Researcher: A leucine at the end of a strand, with arginines close on either side, marks this site on the head-tail adaptor protein from Jiella.

The target sequence is: MAEAGLLNERIAFDEKVATQGEGGGTVSGFAEQFVVAARRRYLRGGEGVQAARLEGRQPVVLTIRRSSQSQGITPEWRARDARSGVVYEIRSVEPSEDRRDLDLLCEVENP

The starting 74-residue minibinder is: HNAEPLTEDERRDLRRLLMRAARRAIDIGERAGGPDSRFQALFYEFYRRYLAAQSRGDYEELRRVRDAFEALLQ

Backbone model:
């Protein structure tokens, strides 16, 4: 269970949407649905973590409260740090053990 | 040889195994604060395999990675 003081990041969740491109084809885009407080945890460690970062993919777990808003999140959505603009791809959404929270396995592409 | 795309149940199982393994790897790193554990080393290896298989649509490798994560969590 994540205490409220640990939810100190602001994360936007954007729904994947289809729009029409200039050529008349379908183009995927994202529409912001809500912004919530979140806890963000990166894998920490030595050489293994550095090797993963050198491949440009860093796993991160985001924890948010379960709510009517967050229940709609799917892996096709994206998460985005509302302050920095860093985008996270969502790989998995699972309830926490006490089911009051959702844990999201995400990854960030290294700049 | 199972070259078909993963079923929804298989995708769900893989997502759940990934999350469980990631949570444990993070918990280990937070407690240790130092060099990688054997669990973390295997997690990174299997996660790298997962990303490569996903990128190229290698469904048999995705199933092997699922089994690897399952074994890691035993």
């Amino acid at each position: 269970m994540a205490e409220a003081g640990l939810l100190n990041e602001r994360i936007a969740f954007d729904e994947k949407v289809a729009t029409q491109g200039e050529g008349g084809g379908t183009v995927s885009g994202f529409a912001e649905q809500f912004v919530v407080a979140a806890r963000r945890r990166y894998l920490r460690g030595g050489e293994g973590v550095q090797a993963a970062r050198l491949e440009g993919r860093q796993p991160v777990v985001l924890t948010i409260r379960r709510s009517s808003q967050s229940q709609g999140i799917t892996p096709e959505w994206r998460a985005r740090d509302a302050r920095s603009g860093v985008v996270y791809e969502i790989r998995s959404v699972e309830p926490s053990e006490d089911r009051r929270d959702l844990d999201l396995l995400c990854e960030v592409e290294n700049p | 040889h199972n070259a078909e795309p993963l079923t929804e149940d298989e995708r769900r199982d893989l997502r759940r195994l990934l999350m469980r393994a990631a949570r444990r790897a993070i918990d280990i790193g937070e407690r240790a604060g130092g060099p990688d554990s054997r669990f973390q080393a295997l997690f990174y290896e299997f996660y790298r395999r997962y990303l490569a298989a996903q990128s190229r649509g290698d469904y048999e490798e995705l199933r092997r990675v699922r089994d690897a994560f399952e074994a890691l969590l035993q």

Modeller: Every structure and binding outcome here is a computational prediction, and none comes from an assay. The binder lays its first two helices against the target's strands and a nearby loop and helix. Each step makes substitutions in the parent sequence, meaning the best binder so far, and is compared with it.

Researcher: Does arginine 48 to glutamine, in the second helix, leave binding better or worse?

Modeller: Neither; predicted binding is about equal. Arg48 only grazes the target's Glu55, and glutamine finds no lasting partner, so little seems to be lost. The parent sequence stays.

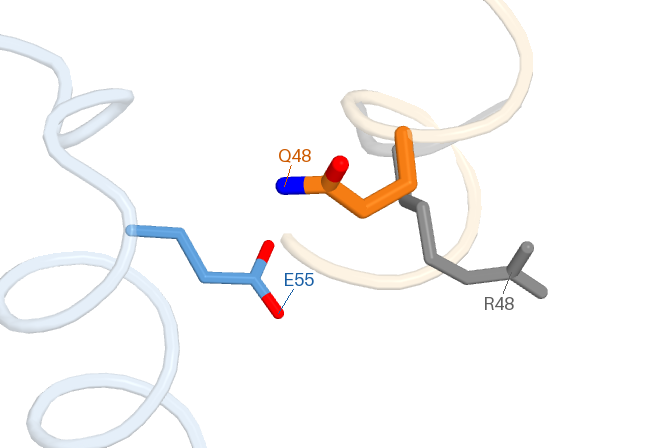
Arginine 48 to glutamine near target Glu55, with the old side chain gray, the new one orange and target residues blue. Only one of the repeated predictions is pictured each time, with dashes for its possible hydrogen bonds; some don't hold up in repeat predictions, and the text doesn't count them.

Researcher: Before I order phenylalanine 43 to tryptophan, does it hurt binding?

Modeller: No, it is predicted to help. From the second helix, Phe43 rests on the target's Leu43. Tryptophan keeps that contact and reaches Pro59, so its larger ring probably covers more nonpolar surface. Binder Leu18 also settles against target Leu105. Trp43 is carried forward.

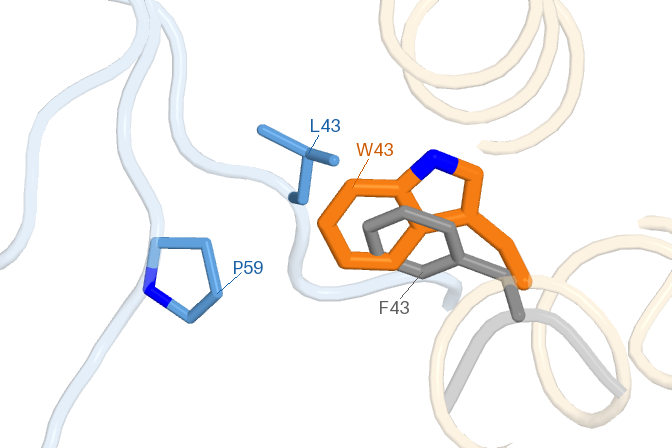
Phenylalanine 43 to tryptophan, with target Leu43 and Pro59.

Researcher: Does tyrosine 47 to alanine, a turn further along, reduce binding?

Modeller: Yes, predicted binding falls sharply. Tyr47 lies against the target's Leu105 and Glu107 and hydrogen-bonds to the glutamate. Alanine gives all that up and touches target Leu54 instead. A methyl group is apparently too small to replace the ring, and tyrosine stays.

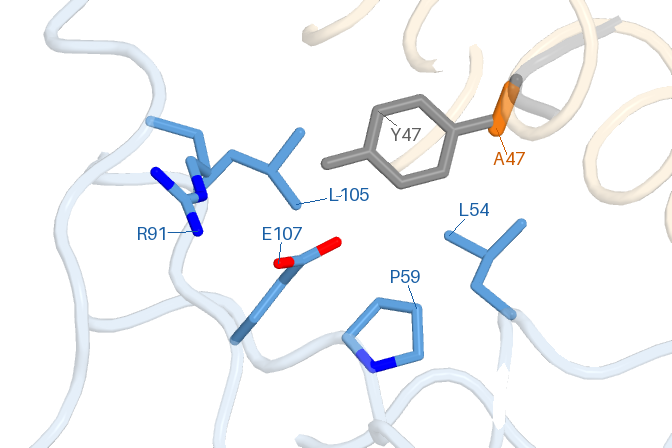
Tyrosine 47 to alanine, with target Leu54, Leu105 and Glu107.

Researcher: Does leucine 18 to phenylalanine, in the first helix, disrupt association?

Modeller: Yes, modelled association is badly disrupted, so Leu18 remains. Leucine sits against the target's Leu105, while phenylalanine touches both that residue and Ser92. The contacts don't explain the loss, though the rigid ring may fit poorly.

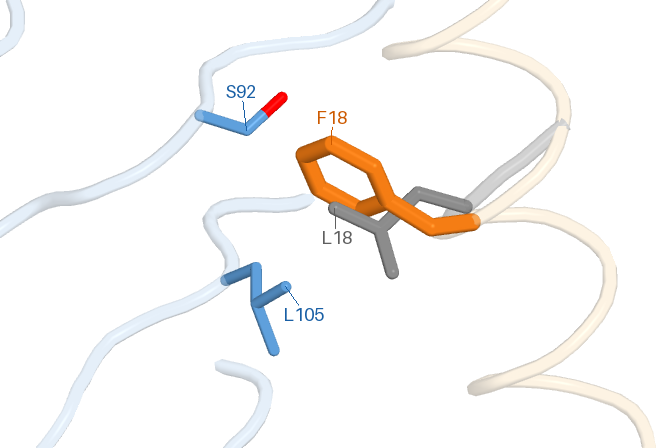
Leucine 18 to phenylalanine, with target Ser92 and Leu105.

Researcher: Tell me whether isoleucine 26 to valine makes binding better or worse.

Modeller: Neither; the two are predicted to bind about equally. At this first-helix position, both meet the target's Arg41, Leu43 and Val61, suggesting that isoleucine's extra carbon adds little. The parent sequence keeps isoleucine.

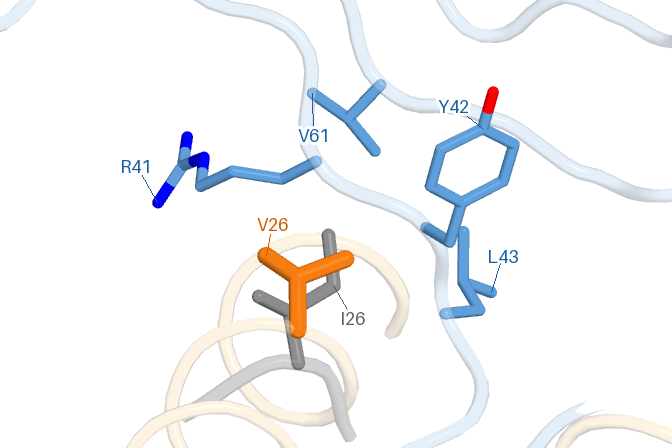
Isoleucine 26 to valine, with target Arg41, Leu43 and Val61.

Researcher: Before isoleucine 26 to phenylalanine goes on the order sheet, does it hurt?

Modeller: No, computed binding improves. The ring keeps isoleucine's partners and adds the target's Tyr42, Pro59 and Val60, probably filling more of the space over these strands. Binder Asp27 and Glu30 also gain salt bridges to target Arg41 and Arg39, respectively. Phe26 joins the parent sequence.

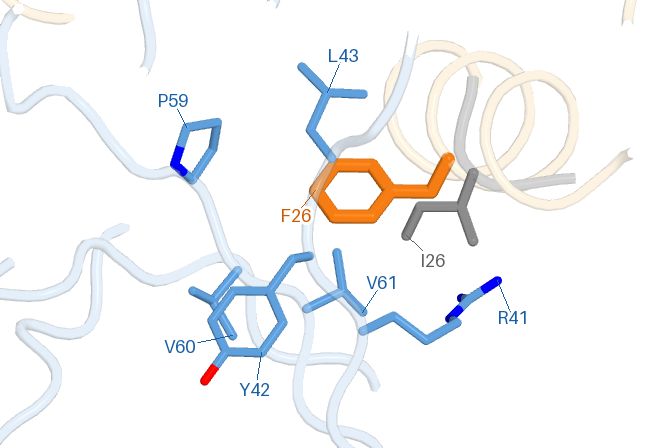
Isoleucine 26 to phenylalanine, with target Arg41, Tyr42, Leu43, Pro59, Val60 and Val61.

Researcher: Does arginine 16 to glutamine, together with leucine 51 to alanine, reduce binding?

Modeller: Yes, the predicted drop is large, and neither is kept. In the first helix, residue 16 only brushes the target's Glu94 in either form. In the second, Leu51 leans on target Arg91, whereas alanine has no stable contact. That lost packing is a plausible cause, but the substitutions aren't tested separately.

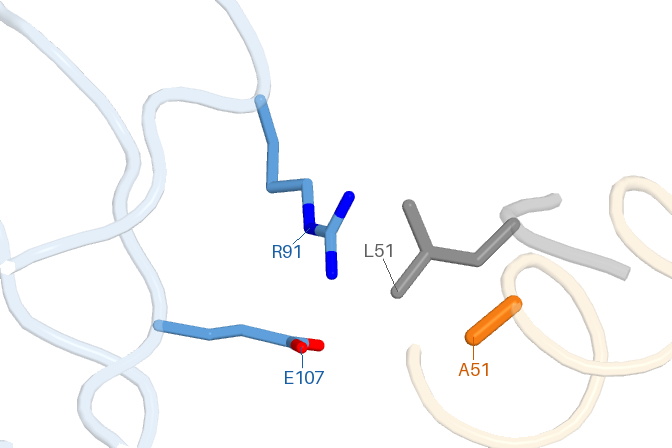
Leucine 51 to alanine, with target Arg91 and Glu107.

Researcher: Does tyrosine 44 to aspartate disrupt association with the target?

Modeller: Yes, severely, according to the prediction. Tyr44, on the second helix, covers the target's Ala52 and Pro59. Aspartate instead meets target Leu43 and Arg44, forming a salt bridge with the arginine. The charge pair seems a poor exchange for a ring on nonpolar surface, so Tyr44 stays.

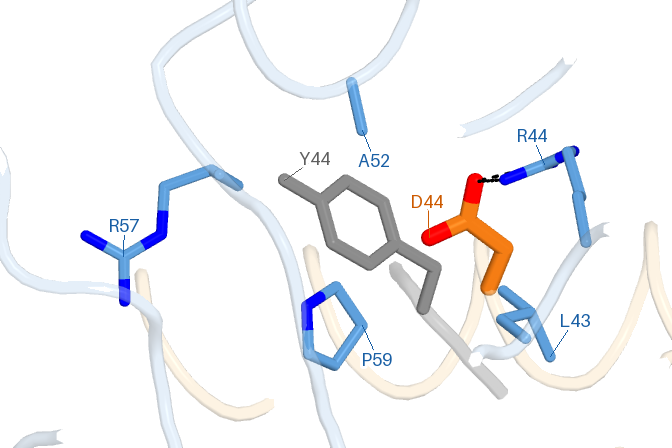
Tyrosine 44 to aspartate, with target Leu43, Arg44, Ala52 and Pro59.

Researcher: Is binding better or worse with tryptophan 43 to histidine?

Modeller: It is predicted to be far worse. Trp43 spans the target's Leu43, Pro59 and Leu105, while histidine hardly reaches even Leu43. A smaller, more polar ring probably suits this hydrophobic patch badly. The parent sequence retains tryptophan.

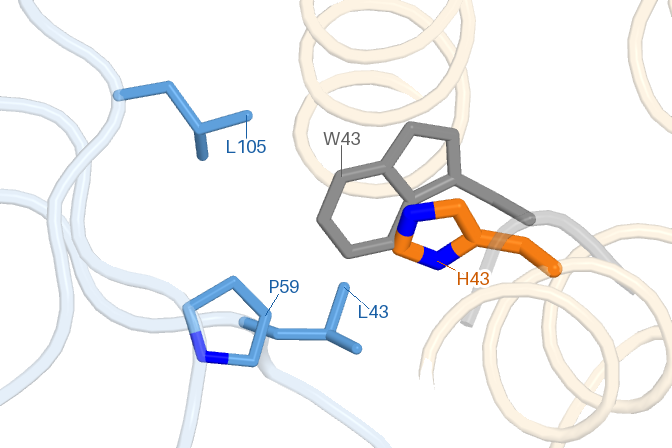
Tryptophan 43 to histidine, with target Leu43, Pro59 and Leu105.

Researcher: Before I order glycine 29 to alanine, in the first helix, does it hurt binding?

Modeller: Yes, modelled binding suffers, and glycine stays. Gly29 skims the target's Arg44, and alanine adds only faint contact with Tyr42 and Leu43. Elsewhere, binder Leu18 loses target Leu105. The methyl may nudge the helix, but the contacts leave the cause unclear.

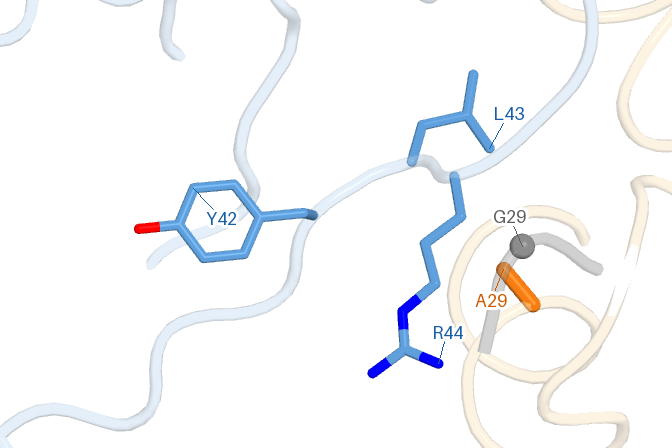
Glycine 29 to alanine, with target Tyr42, Leu43 and Arg44.

Researcher: Does alanine 41 to glycine reduce binding?

Modeller: No, predicted binding holds. Neither residue makes lasting contact with the target from this spot on the second helix, which probably explains the tolerance. The parent sequence is unchanged.

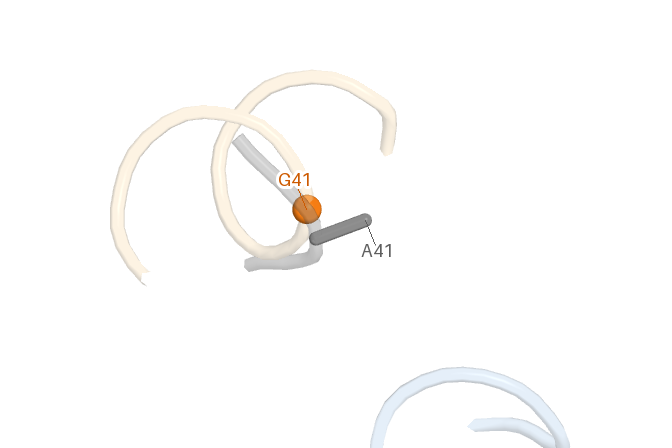
Alanine 41 to glycine, with no target residue near enough to draw.

Researcher: Does alanine 25 to phenylalanine disrupt association?

Modeller: Yes, computed association weakens. Ala25 lightly touches the target's Leu43, while phenylalanine presses on Leu43 and Arg44. The binder shifts, and its neighbouring Phe26 loses target Tyr42, Pro59 and Val60. The added bulk appears to displace more useful packing, so alanine remains.

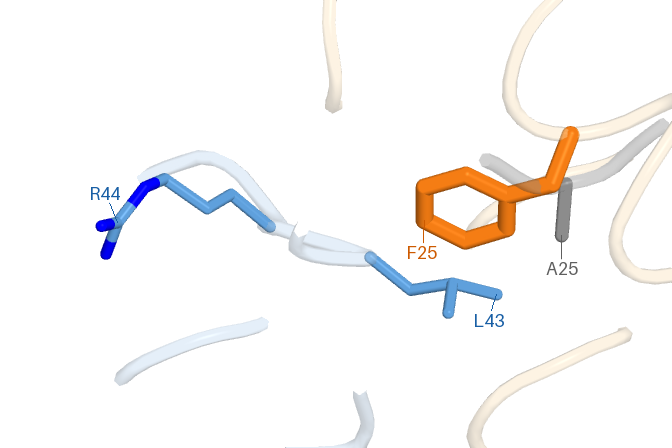
Alanine 25 to phenylalanine, with target Leu43 and Arg44.

Researcher: Does leucine 18 to valine, with arginine 48 to glutamate, leave binding better or worse?

Modeller: Much worse in the prediction, so both are dropped. The shorter valine scarcely reaches Leu18's partner, target Leu105. In this parent sequence, Arg48 forms a salt bridge with the target's Glu107, despite lying near its like-charged Arg57, and glutamate holds on to neither. Either substitution, or both, could be responsible.

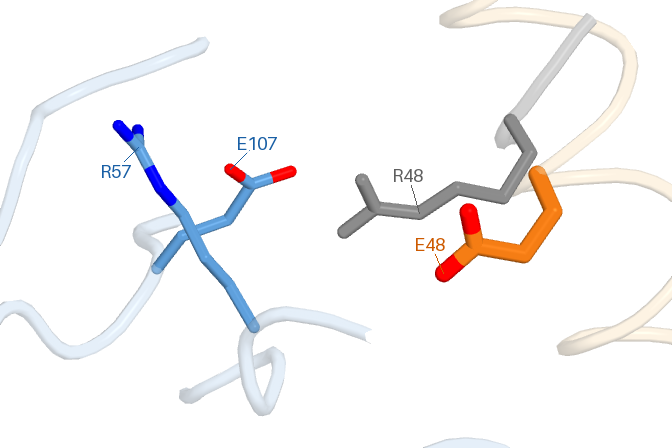
Arginine 48 to glutamate, with target Arg57 and Glu107.

Researcher: Before I put aspartate 27 to glutamate on the order sheet, does it hurt?

Modeller: No, it is expected to be essentially neutral. Asp27 pairs with the target's Arg41, while the longer glutamate has no consistent partner. That salt bridge therefore looks dispensable, although the parent sequence keeps aspartate.

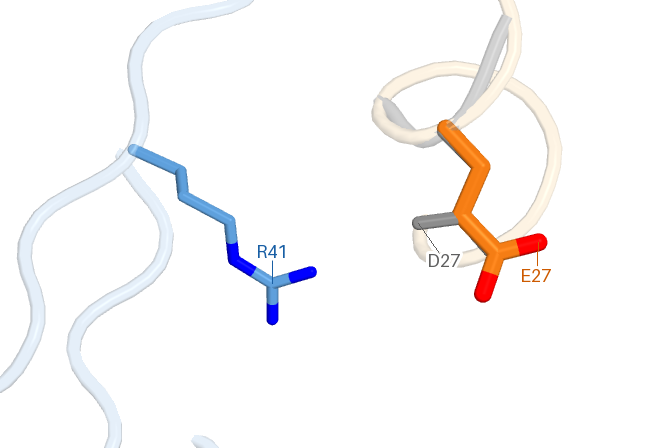
Aspartate 27 to glutamate, with target Arg41.

Researcher: Does tyrosine 47 to histidine reduce binding?

Modeller: Yes, it reduces predicted binding and isn't kept. Histidine preserves the hydrogen bond to the target's Glu107 but loses tyrosine's packing against Leu105 and Glu107. Contacts from the first helix also rearrange. The hydrogen bond alone seems insufficient.

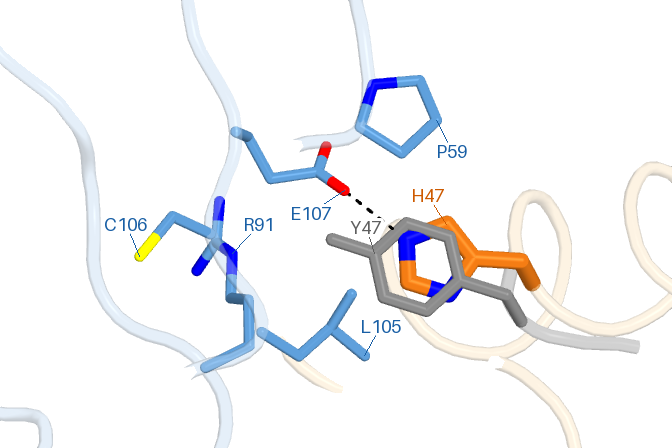
Tyrosine 47 to histidine, with target Leu105 and Glu107.

Researcher: Does tyrosine 47 to phenylalanine, with leucine 51 to valine, disrupt association?

Modeller: No, modelled association improves, and both are carried forward. Phe47 loses the hydrogen bond but still lies on the target's Leu105 and Glu107, adding Pro59 and Arg91. Val51 keeps leucine's contact with target Arg91 and adds Glu107, while binder Tyr50 gains a hydrogen bond to the Arg91 backbone. The helix may sit more snugly, though neither substitution can take the credit alone.

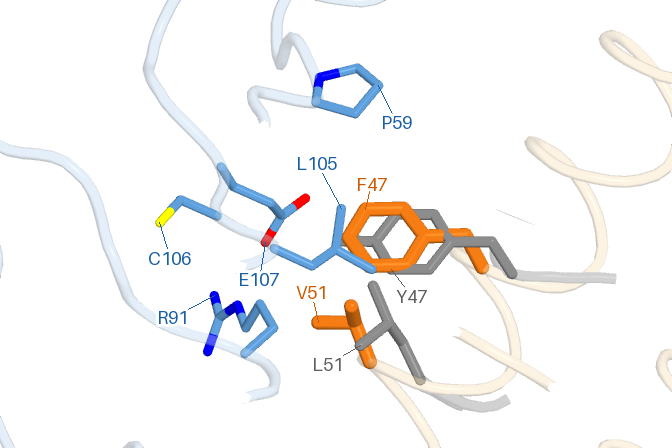
Tyrosine 47 to phenylalanine and leucine 51 to valine, with target Pro59, Arg91, Leu105 and Glu107.

Researcher: Tell me whether valine 51 to methionine makes binding better or worse.

Modeller: Worse, by prediction, so valine stays. Both residues touch the target's Arg91 and Glu107, but with methionine, binder Tyr50 loses its hydrogen bond to the target backbone. The longer side chain may hinder a close approach.

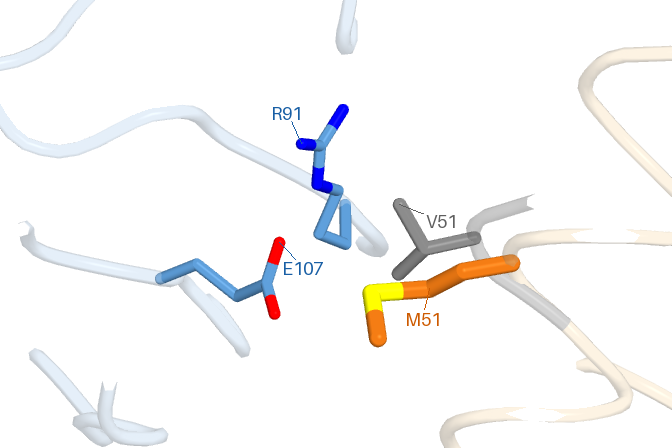
Valine 51 to methionine, with target Arg91 and Glu107.

Researcher: Before I order phenylalanine 26 to isoleucine with tryptophan 43 to phenylalanine, does the pair hurt?

Modeller: Yes, predicted binding suffers greatly, and the parent sequence stands. Residue 26 keeps the target's Arg41 and Val61 but loses Tyr42, Leu43, Pro59 and Val60, while binder residue 43 loses target Leu105. This fits the earlier steps, where each larger residue is favored separately.

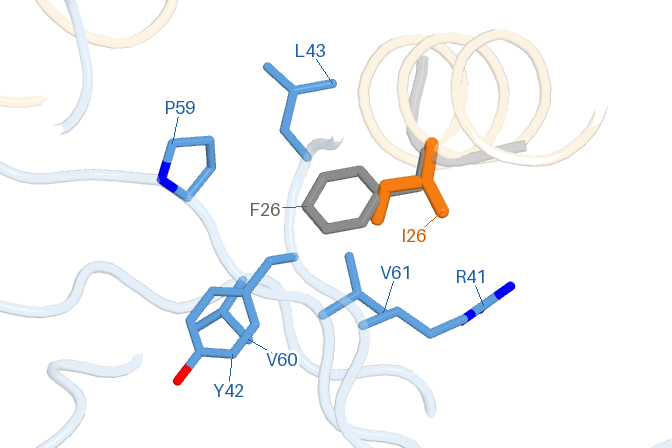
Phenylalanine 26 to isoleucine, with target Arg41, Tyr42, Leu43, Pro59, Val60 and Val61.

Researcher: Does phenylalanine 26 to methionine reduce binding?

Modeller: No, computed binding holds. Methionine reaches all the ring's target partners except Pro59, which suggests that hydrophobic reach matters more here than aromaticity. With no clear gain, Phe26 remains.

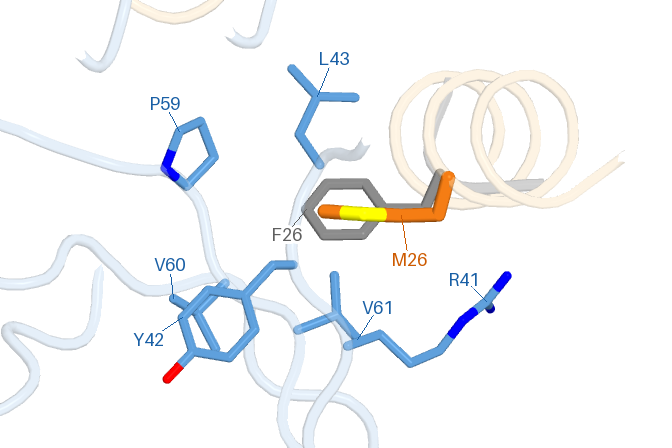
Phenylalanine 26 to methionine, with target Arg41, Tyr42, Leu43, Pro59, Val60 and Val61.

Researcher: Which design comes out best overall?

Modeller: The one carrying Phe26, Trp43, Phe47 and Val51. It is predicted to bind far better than the starting design, and its interface is modelled with confidence.

Its sequence is: HNAEPLTEDERRDLRRLLMRAARRAFDIGERAGGPDSRFQALWYEFFRRYVAAQSRGDYEELRRVRDAFEALLQ

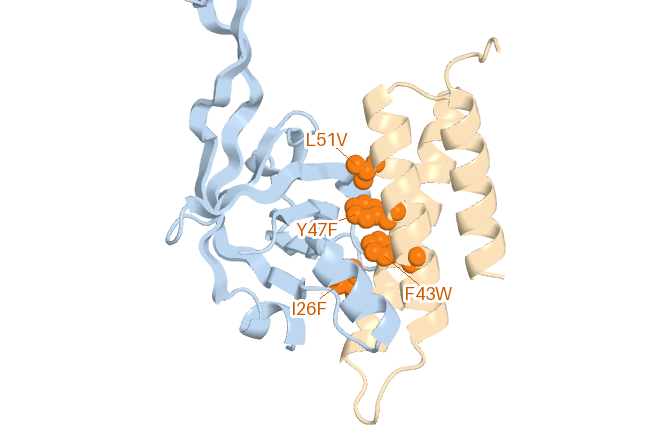
The final complex, with the target pale blue, the binder pale orange and side chains that differ from the start as orange spheres.

Researcher: What does this target want from a binder?

Modeller: The predictions favor broad hydrophobic cover over the target's Leu43, Pro59, Val61 and Leu105. On the binder, that means phenylalanine or methionine at 26, tryptophan at 43, tyrosine at 44 and leucine at 18, with phenylalanine at 47 alongside valine at 51. Salt bridges surround this core, including binder Arg15 to target Glu94 and binder Arg23 to target Asp103, but their individual worth is untested, and the one from binder Asp27 appears optional.

The predictions disfavor histidine at binder positions 43 and 47, alanine at 47 and aspartate at 44, even where a hydrogen bond or salt bridge is on offer. They also disfavor extra bulk at 18, 25, 29 and 51. Larger side chains seem to help where they reach more nonpolar target surface without disturbing their neighbours' contacts.